User: What is the target, and where does the binder sit?

Model: It is a RAMA domain-containing protein from Alphaproteobacteria, possibly just one domain of it. The site spans loop residues, including P49, A50, C51 and N52, and helical ones, including H39, W54, T55, D69 and R72.

User: Here is the target: MEAGLIKTGATLYDSRRRHTARVRSDGTLVSRDMTGSIHQIGAHVQGAPACNGWTFWHVENRGDLVPLDRLREEIRAISHA

And the starting nanobody: QVQLQESGGGLVQPGGSLRLSCAASGSLSGFIQIGWYRQDPGKGRELVALIYDDGDTSYAGSVKGRFTISRDNAKNTVYLEMSSLKPEDTAVYYCNAIFEDEDGENEQFWGQGTQVTVSS

Here is the predicted structure of the unmutated complex.
């Protein structure tokens, strides 16, 4: 995950708020006792062989969930403006 | 709208190698993930390998260490390098790509498939 995209220690959620993970300083996630990429942890919490973590994980913004791919695009757009 | 064309399948002996290619009719820069699935007759498609738009990858446990997925954006092509092939790798291999539209909804594209047969 891109450095500085999400604050270290932030909690991420799936779209239904059923699964959570914490963001580490290196941009990996931790959920329960497993650490890995946004894709690995997304697959792990679902019990699935694979997961696109950019669309699976969301950050909470004023009560709304924003998927990571949307946040990434918004930040990139600001950087070019 | 986007078309995917697989190539590189064929007959190979156990322990052999093949390289599959998936050529897209349009730019790969617009896809959020692309990869390979395989299917035995009468069964569902199972994941083989994925590459995400950040360059990270996922592999099925049965192929990890033997198969490598890569992407060449200049050629709009994704490759699957298969080594140490086993008879159980025999299947039709399909390319799959997912695009997220402006409304955030996923759109999937599939190739026609290419046969890989591993047999003495």
């Amino acid at each position: 995950m891109e450095a500085g995209l999400i604050k270290t220690g932030a909690t991420l959620y799936d779209s239904r708020r059923r699964h959570t993970a914490r963001v580490r300083s290196d941009g990996t996630l931790v959920s329960r006792d497993m650490t890995g990429s946004i894709h690995q942890i997304g697959a792990h919490v679902q019990g699935a062989p694979a997961c696109n973590g950019w669309t699976f994980w969301h950050v909470e913004n004023r009560g709304d969930l924003v998927p990571l791919d949307r946040l990434r695009e918004e930040i990139r757009a600001i950087s070019h403006a | 709208q986007v078309q995917l064309q697989e190539s590189g399948g064929g007959l190979v002996q156990p322990g052999g190698s093949l390289r599959l290619s998936c050529a897209a009719s349009g730019s790969l820069s617009g896809f959020i993930q692309i990869g390979w699935y395989r299917q035995d007759p009468g069964k569902g498609r199972e994941l083989v390998a994925l590459i995400y738009d950040d360059g990270d990858t996922s592999y099925a446990g049965s192929v990890k260490g033997r198969f490598t997925i890569s992407r060449d954006n200049a050629k709009n092509t994704v490759y699957l390098e298969m080594s140490s092939l086993k008879p159980e790798d025999t299947a039709v291999y399909y390319c799959n790509a997912i695009f997220e539209d402006e409304d955030g909804e996923n759109e999937q594209f599939w190739g026609q498939g290419t046969q890989v047969t591993v047999s003495s």

Both are numbered sequentially, without an antibody scheme. How do they meet?

Model: Mostly through the binder's CDR2, with help from CDR1 and framework L47. All structures and binding effects here are computed predictions and may be mistaken.

User: With that as the baseline, what does I32R/D54I do?

Model: I32R/D54I is expected to be a weaker binder. In the baseline, the backbone of CDR1's I32 hydrogen-bonds to target N52, while CDR2's D54 hydrogen-bonds to and rests against target H39 and W54. The candidate has no reliable pose, and either mutation could be responsible.

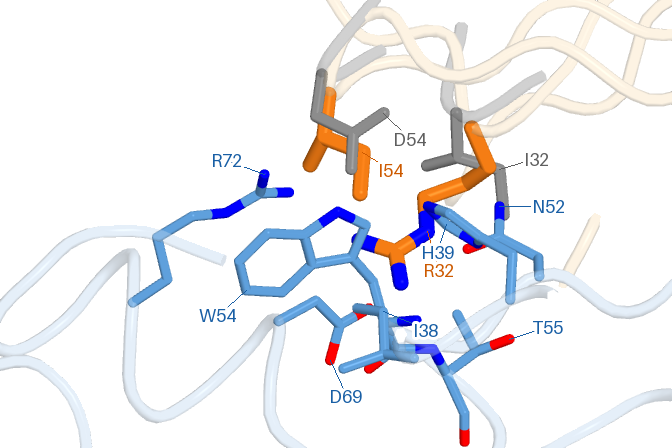
I32R/D54I overlaid on the baseline pose near target H39, N52 and W54, with old side chains gray, new ones orange and target residues blue. Here and below, any dashes link polar atoms that lie close in one sampled model; some don't hold up in repeat predictions, and the text doesn't count them.

User: And I32V/Y52F?

Model: I32V/Y52F should also bind more weakly, by prediction. CDR2's Y52 lies against target H39, C51 and N52 and hydrogen-bonds to the C51 backbone. Phenylalanine lacks the hydroxyl, which may matter, but the placement is uncertain and I32V could contribute.

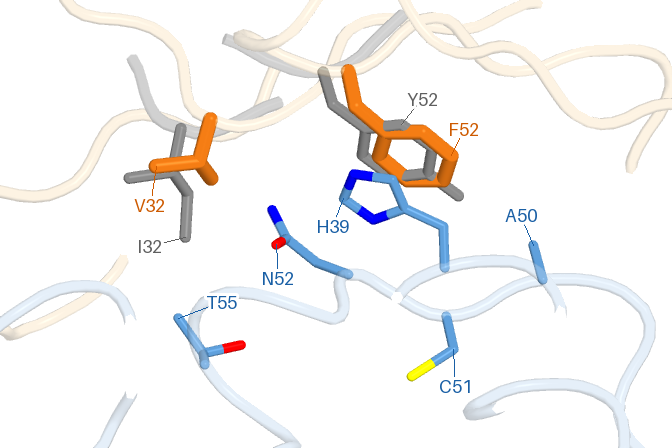
I32V/Y52F with target H39, C51, N52 and T55.

User: What about E102S?

Model: E102S is expected to leave binding about the same. Neither side chain at this CDR3 position keeps hold of the target, so the baseline stays.

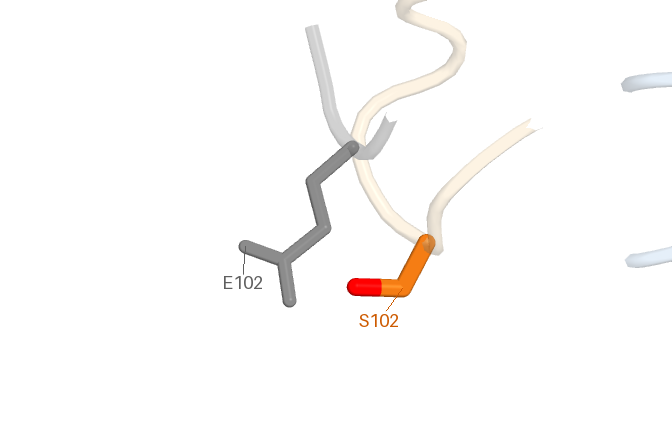
E102S, with no target residue near enough to draw.

User: How does I32L/D53E/S58F fare?

Model: For I32L/D53E/S58F, predicted binding is essentially unchanged. L32 keeps the backbone bond and adds contact with target T55. In CDR2, E53 retains the aspartate's salt bridge to target R72 and reaches N52 and W54. Where S58 only grazed target A50, F58 covers A50 and P49, but binder L47 loses P49. The gains may be offset, and the candidate is not kept.

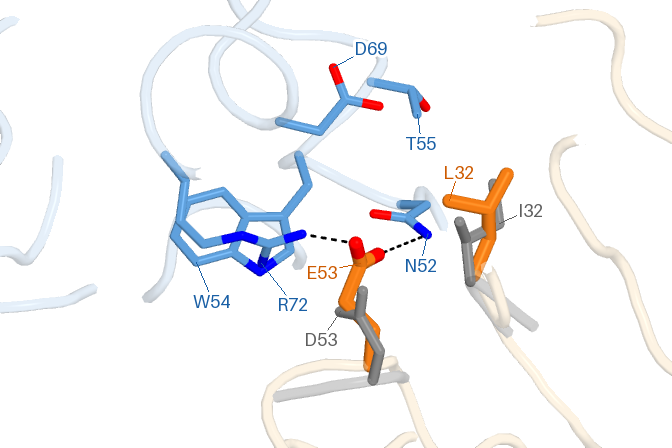
I32L and D53E with target N52, W54, T55 and R72.

User: What happens with Y52R?

Model: Y52R is expected to bind more weakly, and no dependable pose emerges. A flexible, charged chain probably cannot reproduce the ring's fit against target H39, C51 and N52.

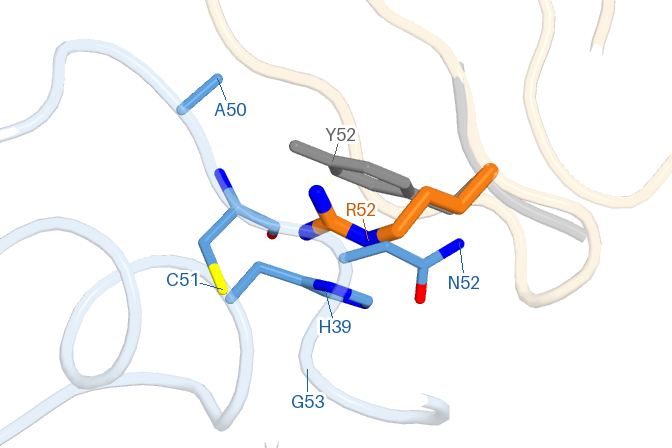
Y52R overlaid on the baseline pose beside target H39, C51 and N52.

User: And D54I alone?

Model: D54I gives a weaker predicted binder, with its position unresolved. Isoleucine's side chain cannot hydrogen-bond to target H39 or W54, which suggests this spot needs a polar partner.

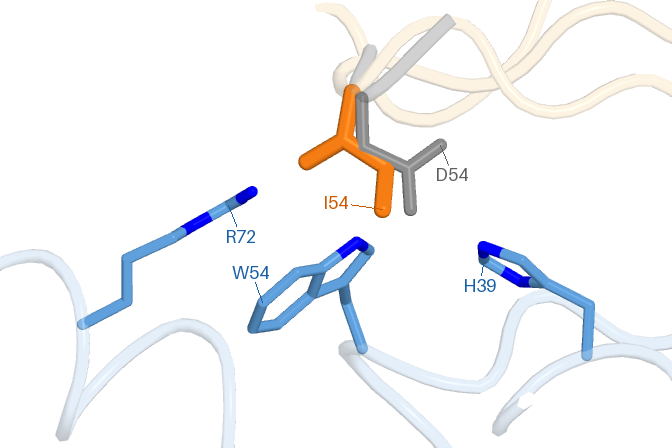
D54I overlaid on the baseline pose beside target H39, W54 and R72.

User: What does L50Y/D56K do?

Model: Weaker binding is expected from L50Y/D56K. In CDR2, L50 just brushes target A50, while D56 hydrogen-bonds to target S37 and leans on H39. Added bulk or reversed charge could disturb this, but without a trustworthy pose the cause stays open.

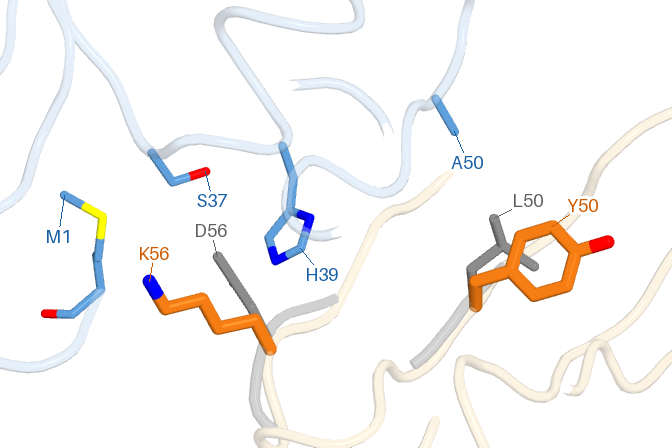
L50Y/D56K overlaid on the baseline pose near target S37, H39 and A50.

User: How about Y52L/D54L?

Model: Y52L/D54L is expected to be a weaker binder and cannot be placed with confidence. Two leucines offer hydrophobic surface, but cannot supply side-chain hydrogen bonds to target C51, H39 or W54.

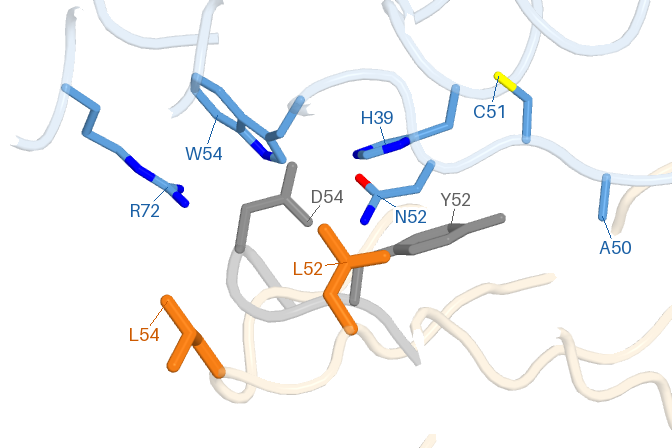
Y52L/D54L with target H39, C51, N52 and W54.

User: And E100R?

Model: E100R is expected to be a stronger binder and becomes the baseline. CDR3's E100 sat near target D69, negative beside negative. Arginine forms a salt bridge with D69 and lies against target T55, apparently turning repulsion into attraction.

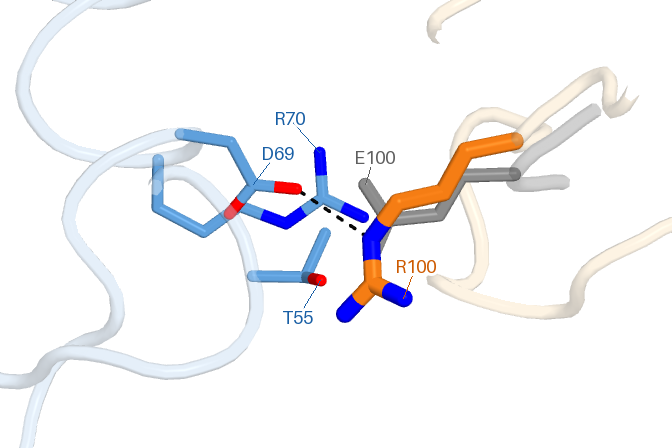
E100R with target T55, D69 and R70.

User: What does Y52W do on that baseline?

Model: With Y52W, predicted binding is far weaker and the pose unreliable. Aromaticity alone seems insufficient: the larger ring may not fit against target H39, C51 and N52, and it lacks tyrosine's hydroxyl.

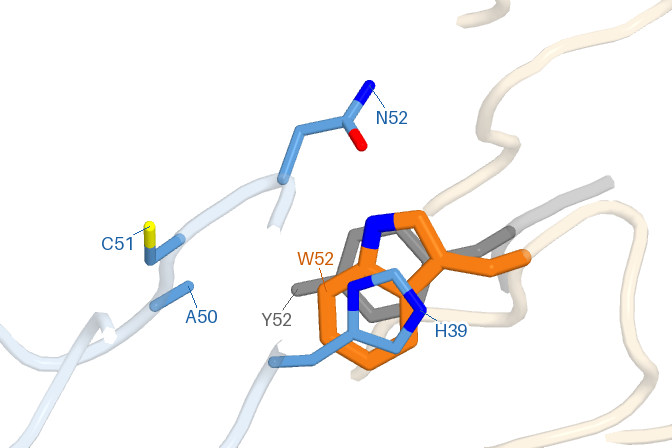
Y52W with target H39, A50, C51 and N52.

User: And Y52K?

Model: Y52K is expected to be a much weaker binder, with no settled arrangement. Lysine can donate hydrogen bonds but has no flat ring, so this patch plausibly needs tyrosine's combination of shape and polarity.

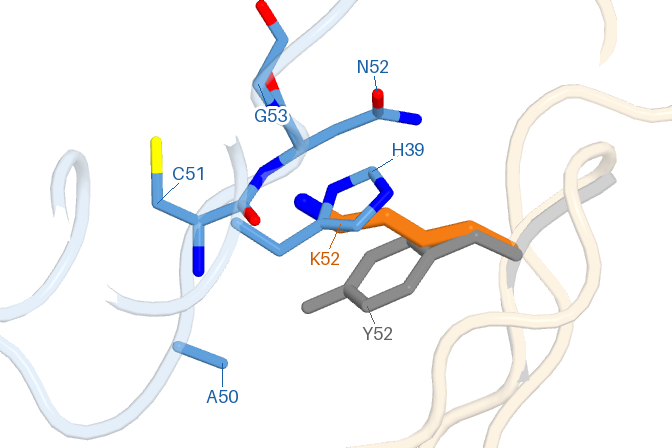
Y52K overlaid on the baseline pose beside target H39, C51 and N52.

User: What about L50K/D56N/G104N?

Model: A far weaker binder is expected from L50K/D56N/G104N. In this baseline, L50 skims target A50, D56 rests on target H39, and CDR3's G104 has no lasting contact. A charge at binder position 50 might be costly, but the pose is uncertain and no mutation is isolated.

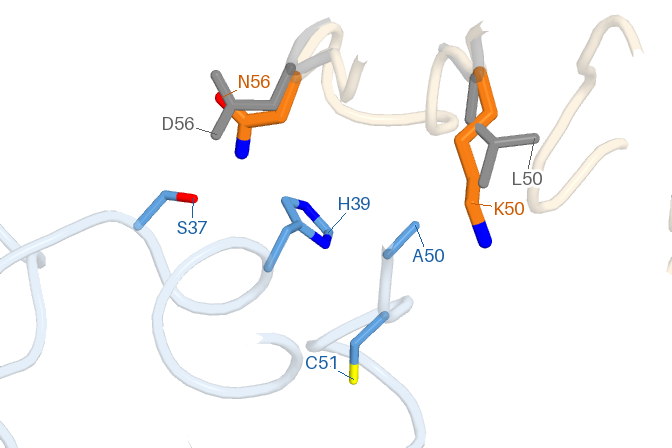
L50K and D56N overlaid on the baseline pose near target S37, H39 and A50.

User: How does F31I/L50I/F99R fare?

Model: F31I/L50I/F99R is expected to bind more strongly, and all three carry forward. Position 31 in CDR1 and position 99 in CDR3 make no persistent target contact before or after, and I50 grazes target A50 as leucine did. The contacts do not explain the gain.

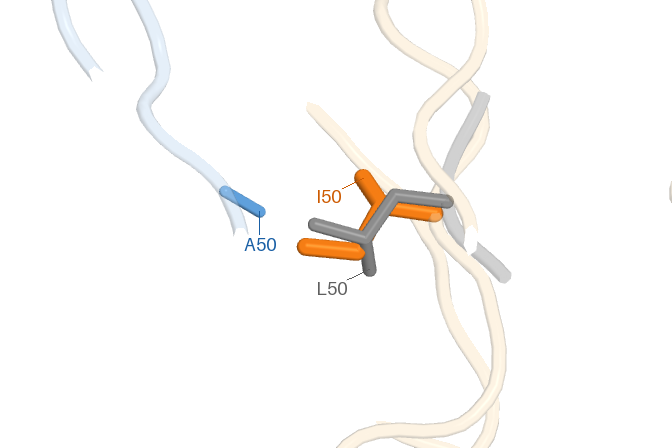
L50I beside target A50.

User: And D56N/R100K?

Model: D56N/R100K makes a weaker predicted binder. N56 still rests on target H39, and K100 still forms the D69 salt bridge, though it lies against D69 instead of T55. Losing either arginine's broad tip or aspartate's charge could be the cost.

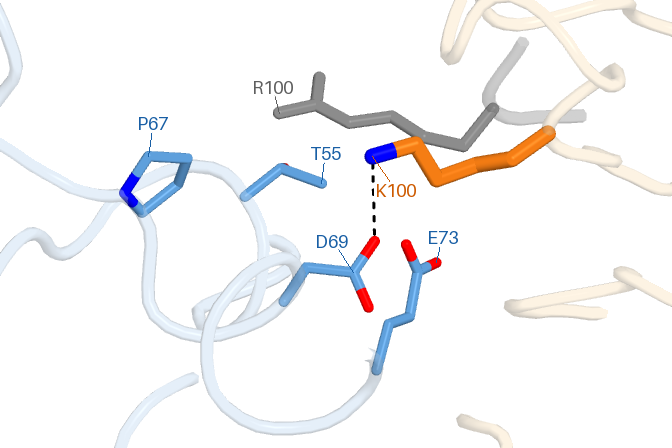
R100K with target T55, D69 and E73.

User: What does Q33L/I50V/Y52Q do?

Model: Q33L/I50V/Y52Q is expected to be a far weaker binder, without a credible pose. It removes the CDR1 glutamine that hydrogen-bonds to target N52, shortens the side chain by A50 and discards the tyrosine ring. Earlier candidates make Y52Q a suspect, though the others may contribute.

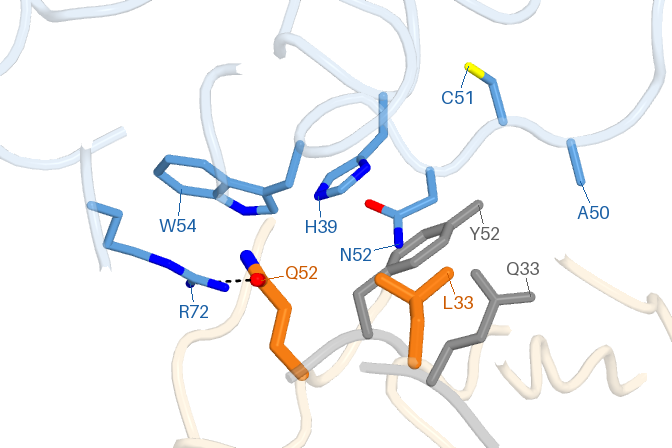
Q33L and Y52Q with target H39, C51, N52 and W54.

User: And I32L/G104A?

Model: Stronger binding is expected for I32L/G104A, which becomes the baseline. I32 lightly touched target N52 and T55, and L32 also brushes D69 and R72. Position 104 still has no stable contact. Meanwhile, binder R100 leaves T55 and gains a salt bridge with target E73, while nearing the positive R72. That second bridge may explain the gain, but neither mutation can be credited alone.

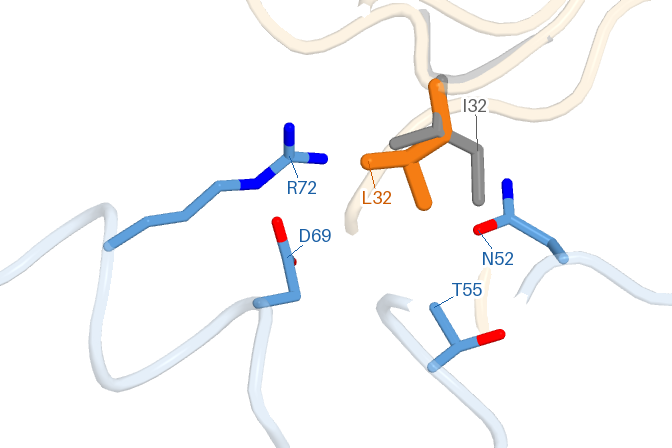
I32L with target N52, T55, D69 and R72.

User: Which design is best overall?

Model: This baseline, carrying F31I/I32L/L50I/F99R/E100R/G104A. It has a confidently predicted interface and is expected to be a far stronger binder than the start.

Its sequence is: QVQLQESGGGLVQPGGSLRLSCAASGSLSGILQIGWYRQDPGKGRELVAIIYDDGDTSYAGSVKGRFTISRDNAKNTVYLEMSSLKPEDTAVYYCNAIRRDEDAENEQFWGQGTQVTVSS

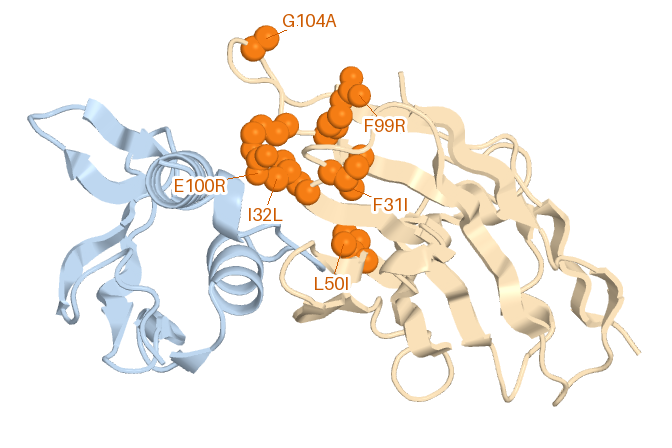
The final complex, with the target pale blue, the binder pale orange and side chains that differ from the start as orange spheres.

User: So what does this target want from a binder?

Model: The predictions favor a polar CDR2 core: tyrosine at 52 against target H39, C51 and N52, and aspartate at 54 bonding to H39 and W54. Around it, binder D53 pairs with target R72, D56 bonds to S37 and Q33 bonds to N52, while L47 and S58 cover P49 and A50. In CDR3, they favor arginine at 100, which bridges target D69 and E73 despite nearby R72 and R76.

They disfavor replacing Y52, putting a hydrophobic side chain at 54 or leaving a negative charge at 100. Bulky or charged residues at 50 are also doubtful, though they appear only alongside other mutations.